The target is a SnoaL-like domain protein from Thalassovita, and the sequence used here may be a single domain of it. The binding site spans helical residues, a stretch of strand and the neighbouring loops, with a mixture of aromatic, methionine and polar side chains.

Target sequence: MPHPLDQFFAAWGRDDADAQGAAQRAALSAVLSPSCTYVDPNTPAPLAGAEAVIDYVSMFSTQMPGAAARVVTIDEHHGFARATVEFINNGAVMMRGQYFAELEGGTVSRLVGFTGMGDNL

Starting design, a 67-residue minibinder: KKNRKILKKALKKYLKYAKKKVNKKQYKELKKRLNFAVNFLKDGAEASEEELMKLFKNIYEKFIKSQ

Every structure and every effect on binding described here was computed, not measured. A script chose the replacements, and each mutant was made from and compared with the parent, the best design up to that point.

## Mutant 1: K1S+F40L

For binding to the target, K1S+F40L was predicted to be detrimental. In the parent, binder K1 only grazed target N120, whereas F40, on helix 2, lay among target W12, N42, F60, M64, F87 and M95. The mutant could not be placed on the target with confidence. Losing a ring from such a hydrophobic pocket was the likelier cause, but this mutant alone could not separate the two replacements. Neither was kept.

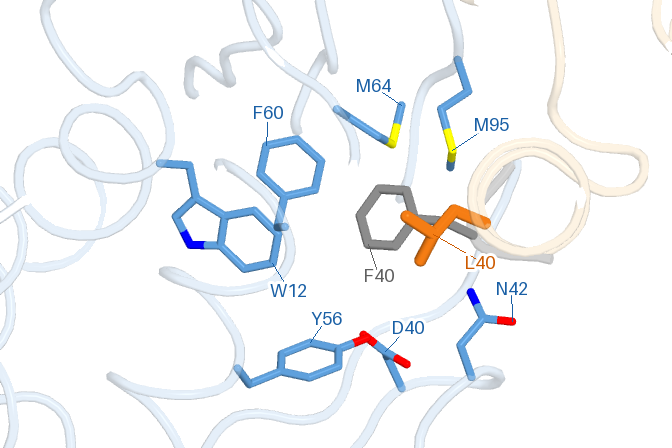
F40L beside target W12, N42, F60, M64 and M95, with the old side chain in gray, the new one in orange and target residues in blue. The close-ups each come from a single predicted structure, whose polar contacts are dashed; a bond that most other predictions lack is treated as absent in the text.

## Mutant 2: A47I+E51I

With A47I+E51I, the binder was modelled as likely looser than the parent. Binder A47, in the loop between helices 2 and 3, had rested against target M94, and E51, on helix 3, against target A92. No reliable bound arrangement emerged for the mutant. Isoleucine is bulky close to the backbone and may have crowded this close approach to the target, although either replacement could have been responsible. Both were dropped.

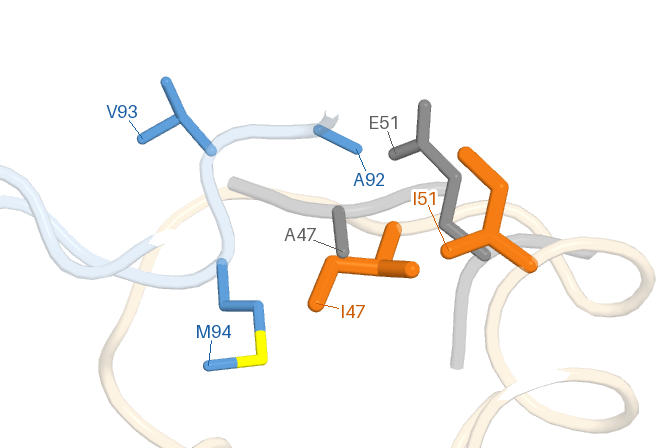
A47I and E51I near target A92, V93 and M94.

## Mutant 3: L52F

The model said that L52F left the interface with the target intact. Leucine at this helix 3 position had only brushed target M94, and phenylalanine made fuller contact with it. Aromatic rings generally pair well with methionine, but other binder side chains already surrounded M94, so one more may have added little. The parent was retained.

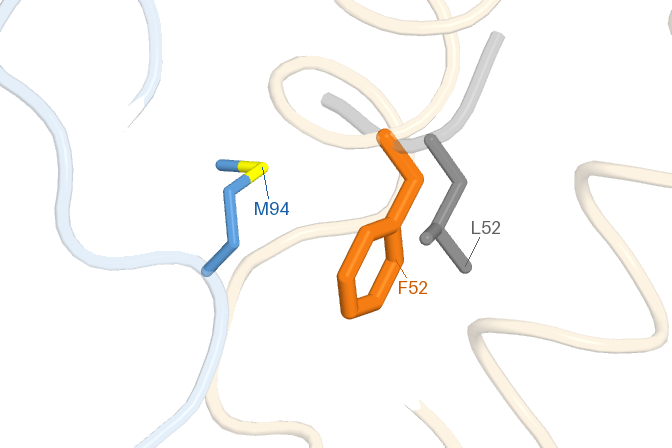
L52F next to target M94.

## Mutant 4: L41H

When L41H was introduced, the prediction was looser binding. Binder L41, on helix 2, had nestled against target M94 and M95, and with histidine there the complex was no longer modelled with confidence. A polar, flat ring was probably a poor substitute for leucine against methionines, which offer little to satisfy its hydrogen-bonding groups. L41 stayed.

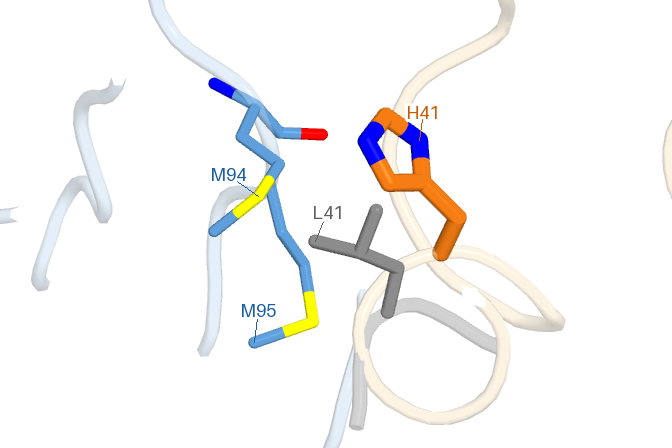
L41H beside target M94 and M95.

## Mutant 5: F40L

Applied to this binder, F40L alone was predicted to be detrimental to binding the target. As in mutant 1, no trustworthy complex was obtained, so this replacement was enough to produce that result without K1S. Leucine is hydrophobic too, which suggested that the pocket lined by target W12, F60, M64, F87 and M95 needed the size and flat face of the phenylalanine ring. F40 was retained.

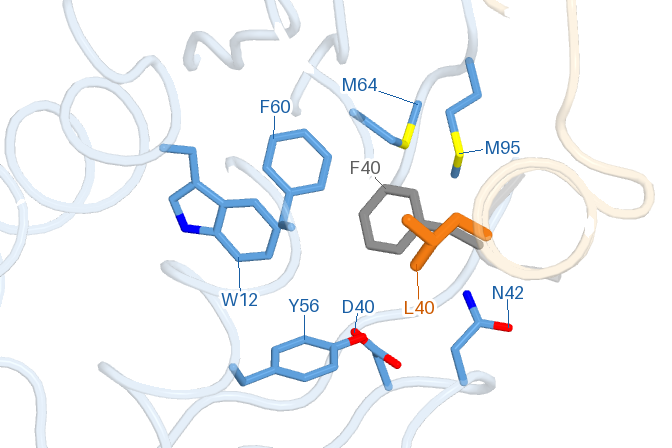
F40L with target W12, D40, N42, Y56, F60, M64 and M95.

## Mutant 6: E46Q

The E46Q mutant was classed as affinity-neutral in the prediction. Binder E46, in the loop, had made a backbone-to-backbone hydrogen bond with target M94 and lain along target R96, forming a salt bridge with it. Glutamine preserved the backbone bond and the side-chain contact, and exchanged the salt bridge for a hydrogen bond. The charge thus seemed dispensable when a polar side chain of the same length still reached R96. The parent kept E46.

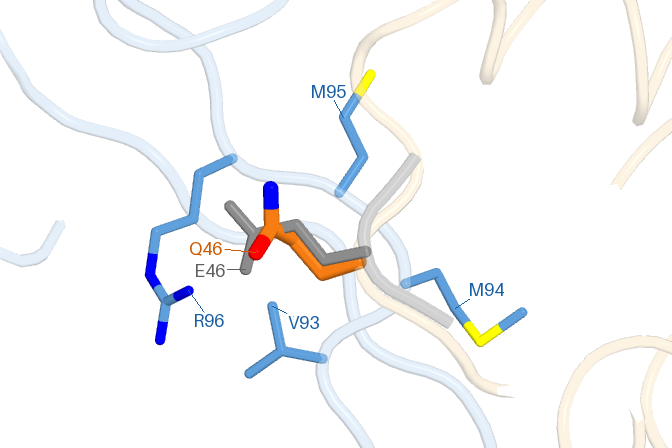
E46Q alongside target V93, M94, M95 and R96.

## Mutant 7: F36Y+L55M

For binding to the target, F36Y+L55M was predicted to be beneficial. On binder helix 2, Y36 covered target M59, F60, Q63 and M64, just as phenylalanine had. On helix 3, M55 met target N89 and M94, just as leucine had. Elsewhere, binder I59 lost touch with target M64.

These contacts did not explain the gain. Tyrosine's hydroxyl may have suited a partly exposed site, or the flexible methionine may have fitted more snugly, but neither replacement was tested alone. Both were carried forward in the new parent.

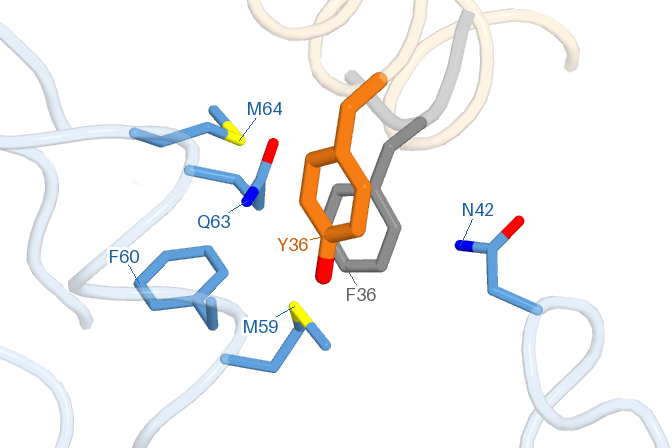
F36Y against target N42, M59, F60, Q63 and M64.

## Mutant 8: K1T

With K1T, predicted binding was likely on par with the parent. Neither lysine nor threonine at the binder's N-terminus held a lasting contact with the target, so there was apparently little to gain or lose. The replacement was not adopted.

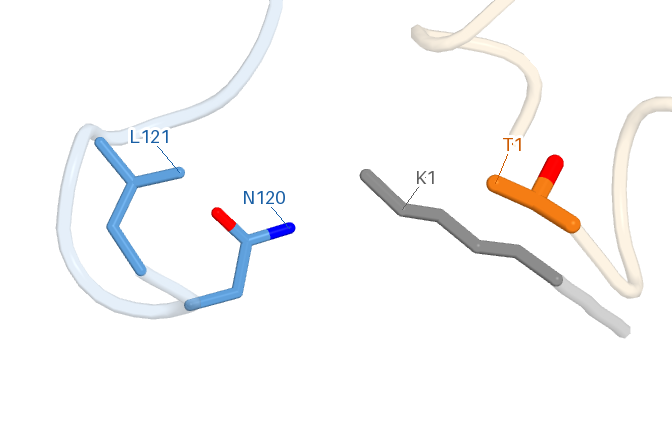
K1T near target N120 and L121.

## Mutant 9: N39F+E46N

The model said that N39F+E46N weakened the interface with the target. On binder helix 2, F39 leaned on target N42, which asparagine had barely reached, and binder K42 also gained contact and a hydrogen bond with that residue. In the loop, N46 kept the backbone bond to target M94 but lost both the salt bridge and the side-chain contact with target R96.

Asparagine is one methylene shorter than the glutamine tolerated in mutant 6, so insufficient reach was a plausible cause. A cost from N39F could not be excluded, and both replacements were discarded.

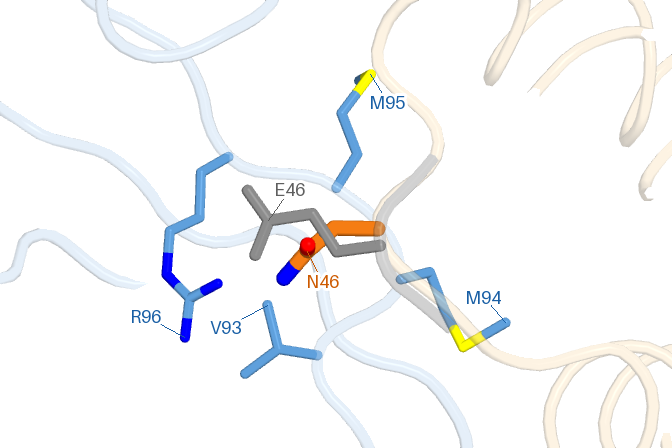
E46N alongside target V93, M94, M95 and R96.

## Mutant 10: G44A

When G44A was introduced, tighter binding was predicted. Glycine in the binder's loop had only skimmed target M94, M95, R96 and T115, whereas alanine settled against M95 and T115. Binder E46 also gained contact with target M95 and a hydrogen bond to the backbone of target R96. The added methyl group probably filled a small gap, and it may also have steadied the loop, since alanine allows fewer backbone conformations than glycine. This mutant became the parent.

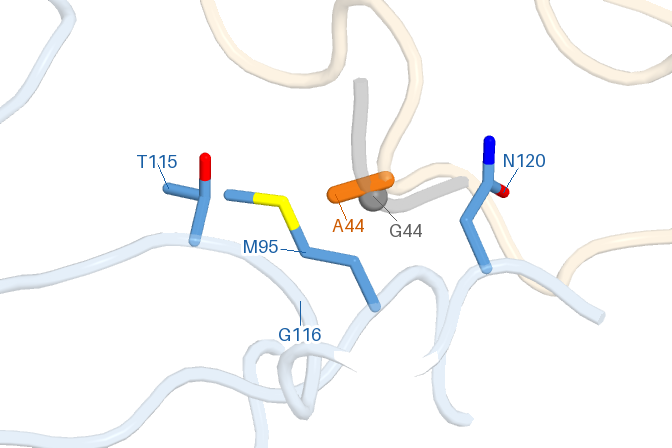
G44A beside target M95, T115, G116 and N120.

## Mutant 11: N58T

Applied to this binder, N58T was predicted to be beneficial for binding the target. Asparagine at this helix 3 position had made only glancing contact with target P65 and N89. Threonine formed a hydrogen bond with target N90, and the backbone of binder K54, one turn away, gained a bond to the same residue. The compact hydroxyl-bearing side chain seemed better placed to engage this polar target loop. N58T was carried forward.

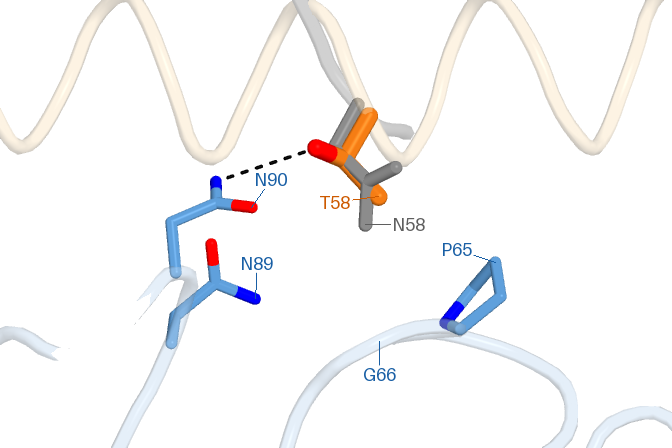
N58T near target P65, G66, N89 and N90.

## Mutant 12: A45S

The A45S mutant was classed as affinity-enhancing in the prediction. Serine at this position in the binder's loop scarcely touched target M94, much like alanine before it, but binder E51 gained contact with M94. Any benefit was therefore probably indirect, perhaps through a small adjustment of the loop and the start of helix 3. A45S joined the parent.

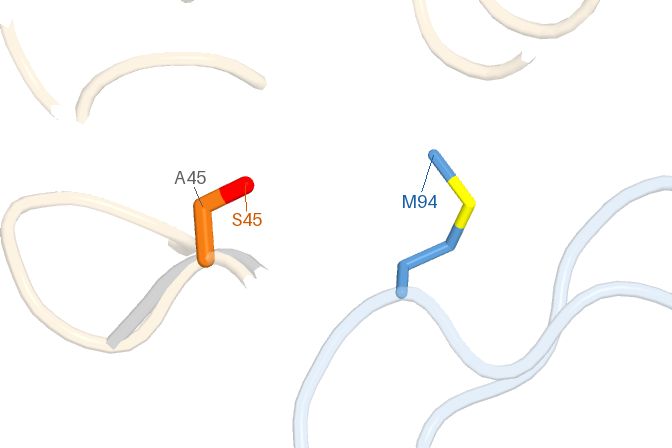
A45S near target M94.

## Mutant 13: M53L

For binding to the target, M53L was predicted to be neutral. This position on binder helix 3 had no persistent target contact with either side chain. Both residues are hydrophobic and comfortable in helices, so the exchange presumably disturbed little. It was not kept.

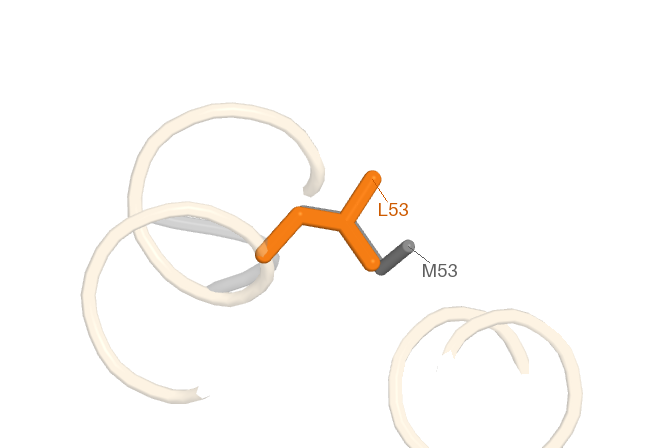
M53L, with no target residue close enough to be drawn.

## Mutant 14: E51N+K57E

With E51N+K57E, the binder was modelled as likely on par with the parent. On binder helix 3, N51 maintained the contacts that glutamate had made with target A92 and M94, while position 57 stayed clear of the target despite its charge reversal. This suggested that position 51 did not need a negative charge, consistent with its uncharged partners. The parent was unchanged.

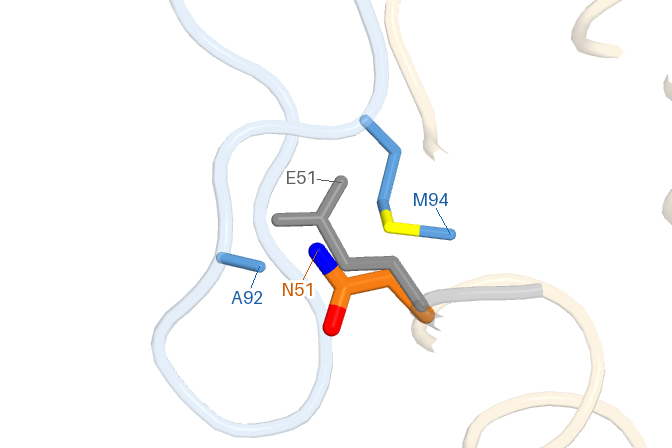
E51N beside target A92 and M94.

## Mutant 15: N3A

The model said that N3A weakened the interface with the target. Position 3, on binder helix 1, made no stable target contact before or after, yet the interface shifted. Binder F40 lost its contact with target W12 and its backbone hydrogen bond to target N42, and binder L41 lost target M95. In exchange, binder S45 bonded to the backbone of target M94, L52 reached M94, and M55 reached target M64.

The losses fell on positions already found to be sensitive, which may have outweighed the gains. How such a distant replacement caused them was unclear. N3 stayed.

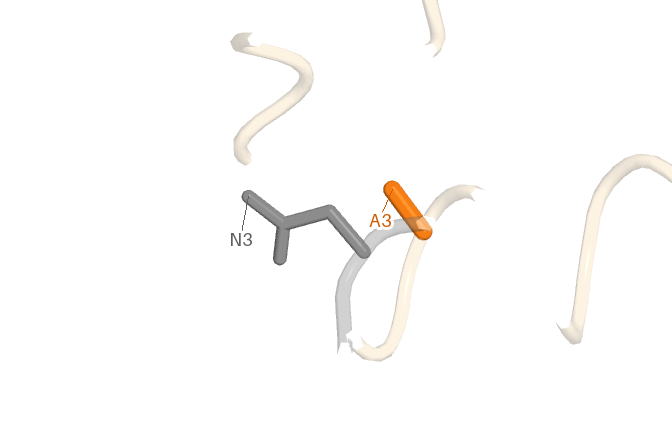
N3A, with no target residue near enough to be shown.

## Mutant 16: A18L

When A18L was introduced, predicted binding held steady. Neither alanine nor leucine at this position on binder helix 1 engaged the target. Binder R33 picked up a contact with target Q63, at the edge of the site, without evident benefit. The replacement was left out.

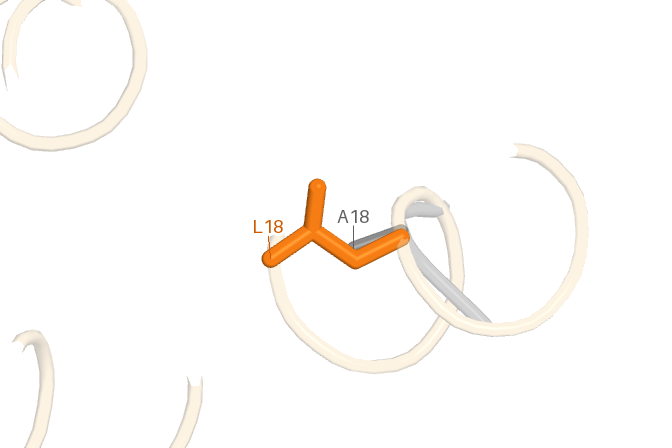
A18L, with no target residue within drawing range.

## Mutant 17: E50D

Applied to this binder, E50D was predicted to be neutral for binding the target. The replacement shortened an acidic side chain on binder helix 3, and neither form had a consistent target partner. Length probably mattered little with nothing to reach. The parent kept E50.

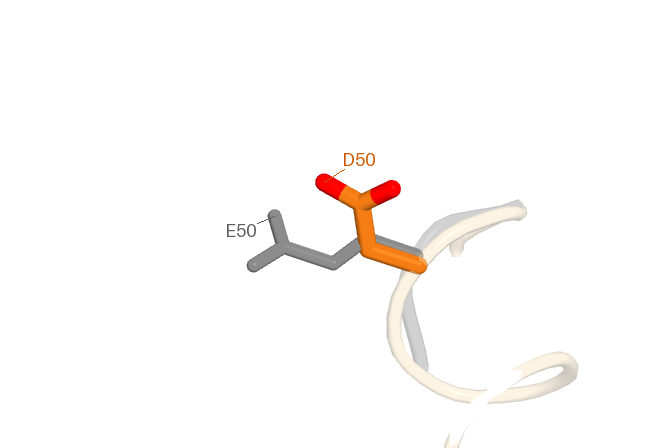
E50D, with no target residue close enough to appear.

## Mutant 18: A37M

The A37M mutant was classed as affinity-reducing in the prediction. Alanine on binder helix 2 had sat against target M64, and methionine extended to target M94 as well. Binder R33 gained contact with target Q63, M55 with target A92, and E46 bonded to the backbone of target R96. However, binder A47 and E51 both lost target M94, and the backbone of binder K54 lost its bond to target N90. The longer side chain may have wedged into a space that was already filled, displacing the loop and helix 3. A37 was retained.

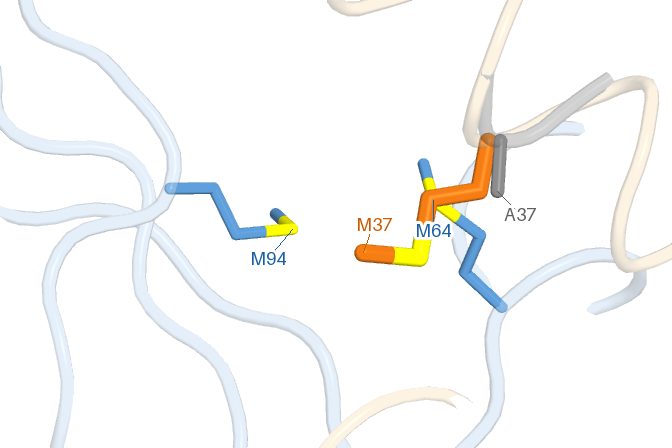
A37M with target M64 and M94.

## The final design

The best design overall was mutant 12, which carried F36Y+G44A+A45S+L55M+N58T. It was predicted to bind far better than the starting design, and its interface was modelled with confidence.

Final sequence: KKNRKILKKALKKYLKYAKKKVNKKQYKELKKRLNYAVNFLKDASEASEEELMKMFKTIYEKFIKSQ

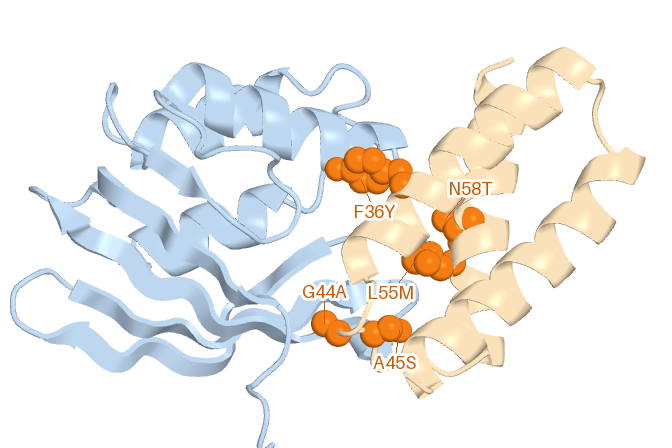
The whole final complex, with the target in pale blue, the binder in pale orange and side chains that differ from the start as orange spheres.

## What the target wants from a binder

The predictions favored a closely fitted hydrophobic core from binder helix 2: phenylalanine at 40 in the pocket of target W12, F60, M64, F87 and M95, leucine at 41 against target M94 and M95, and a small alanine at 37 against target M64. An aromatic ring at binder position 36 covered target M59, F60, Q63 and M64, with tyrosine favored in combination with methionine at 55, which met target N89 and M94.

In the binder's loop, they favored alanine at 44 against target M95 and T115, serine at 45, and a long polar side chain at 46, glutamate or glutamine, that reached target R96 while its backbone bonded to target M94. On helix 3, threonine at 58 supplied a hydrogen bond to target N90. Binder K42 bonded to target P41 and N42, and binder K62 formed a salt bridge with target D16, though neither lysine was varied.

The predictions disfavored leucine at binder position 40, histidine at 41, methionine at 37 and alanine at the distant position 3, as well as the pairs A47I+E51I and N39F+E46N. Other replacements away from the interface made little difference, and extra bulk near target M94 brought no predicted gain.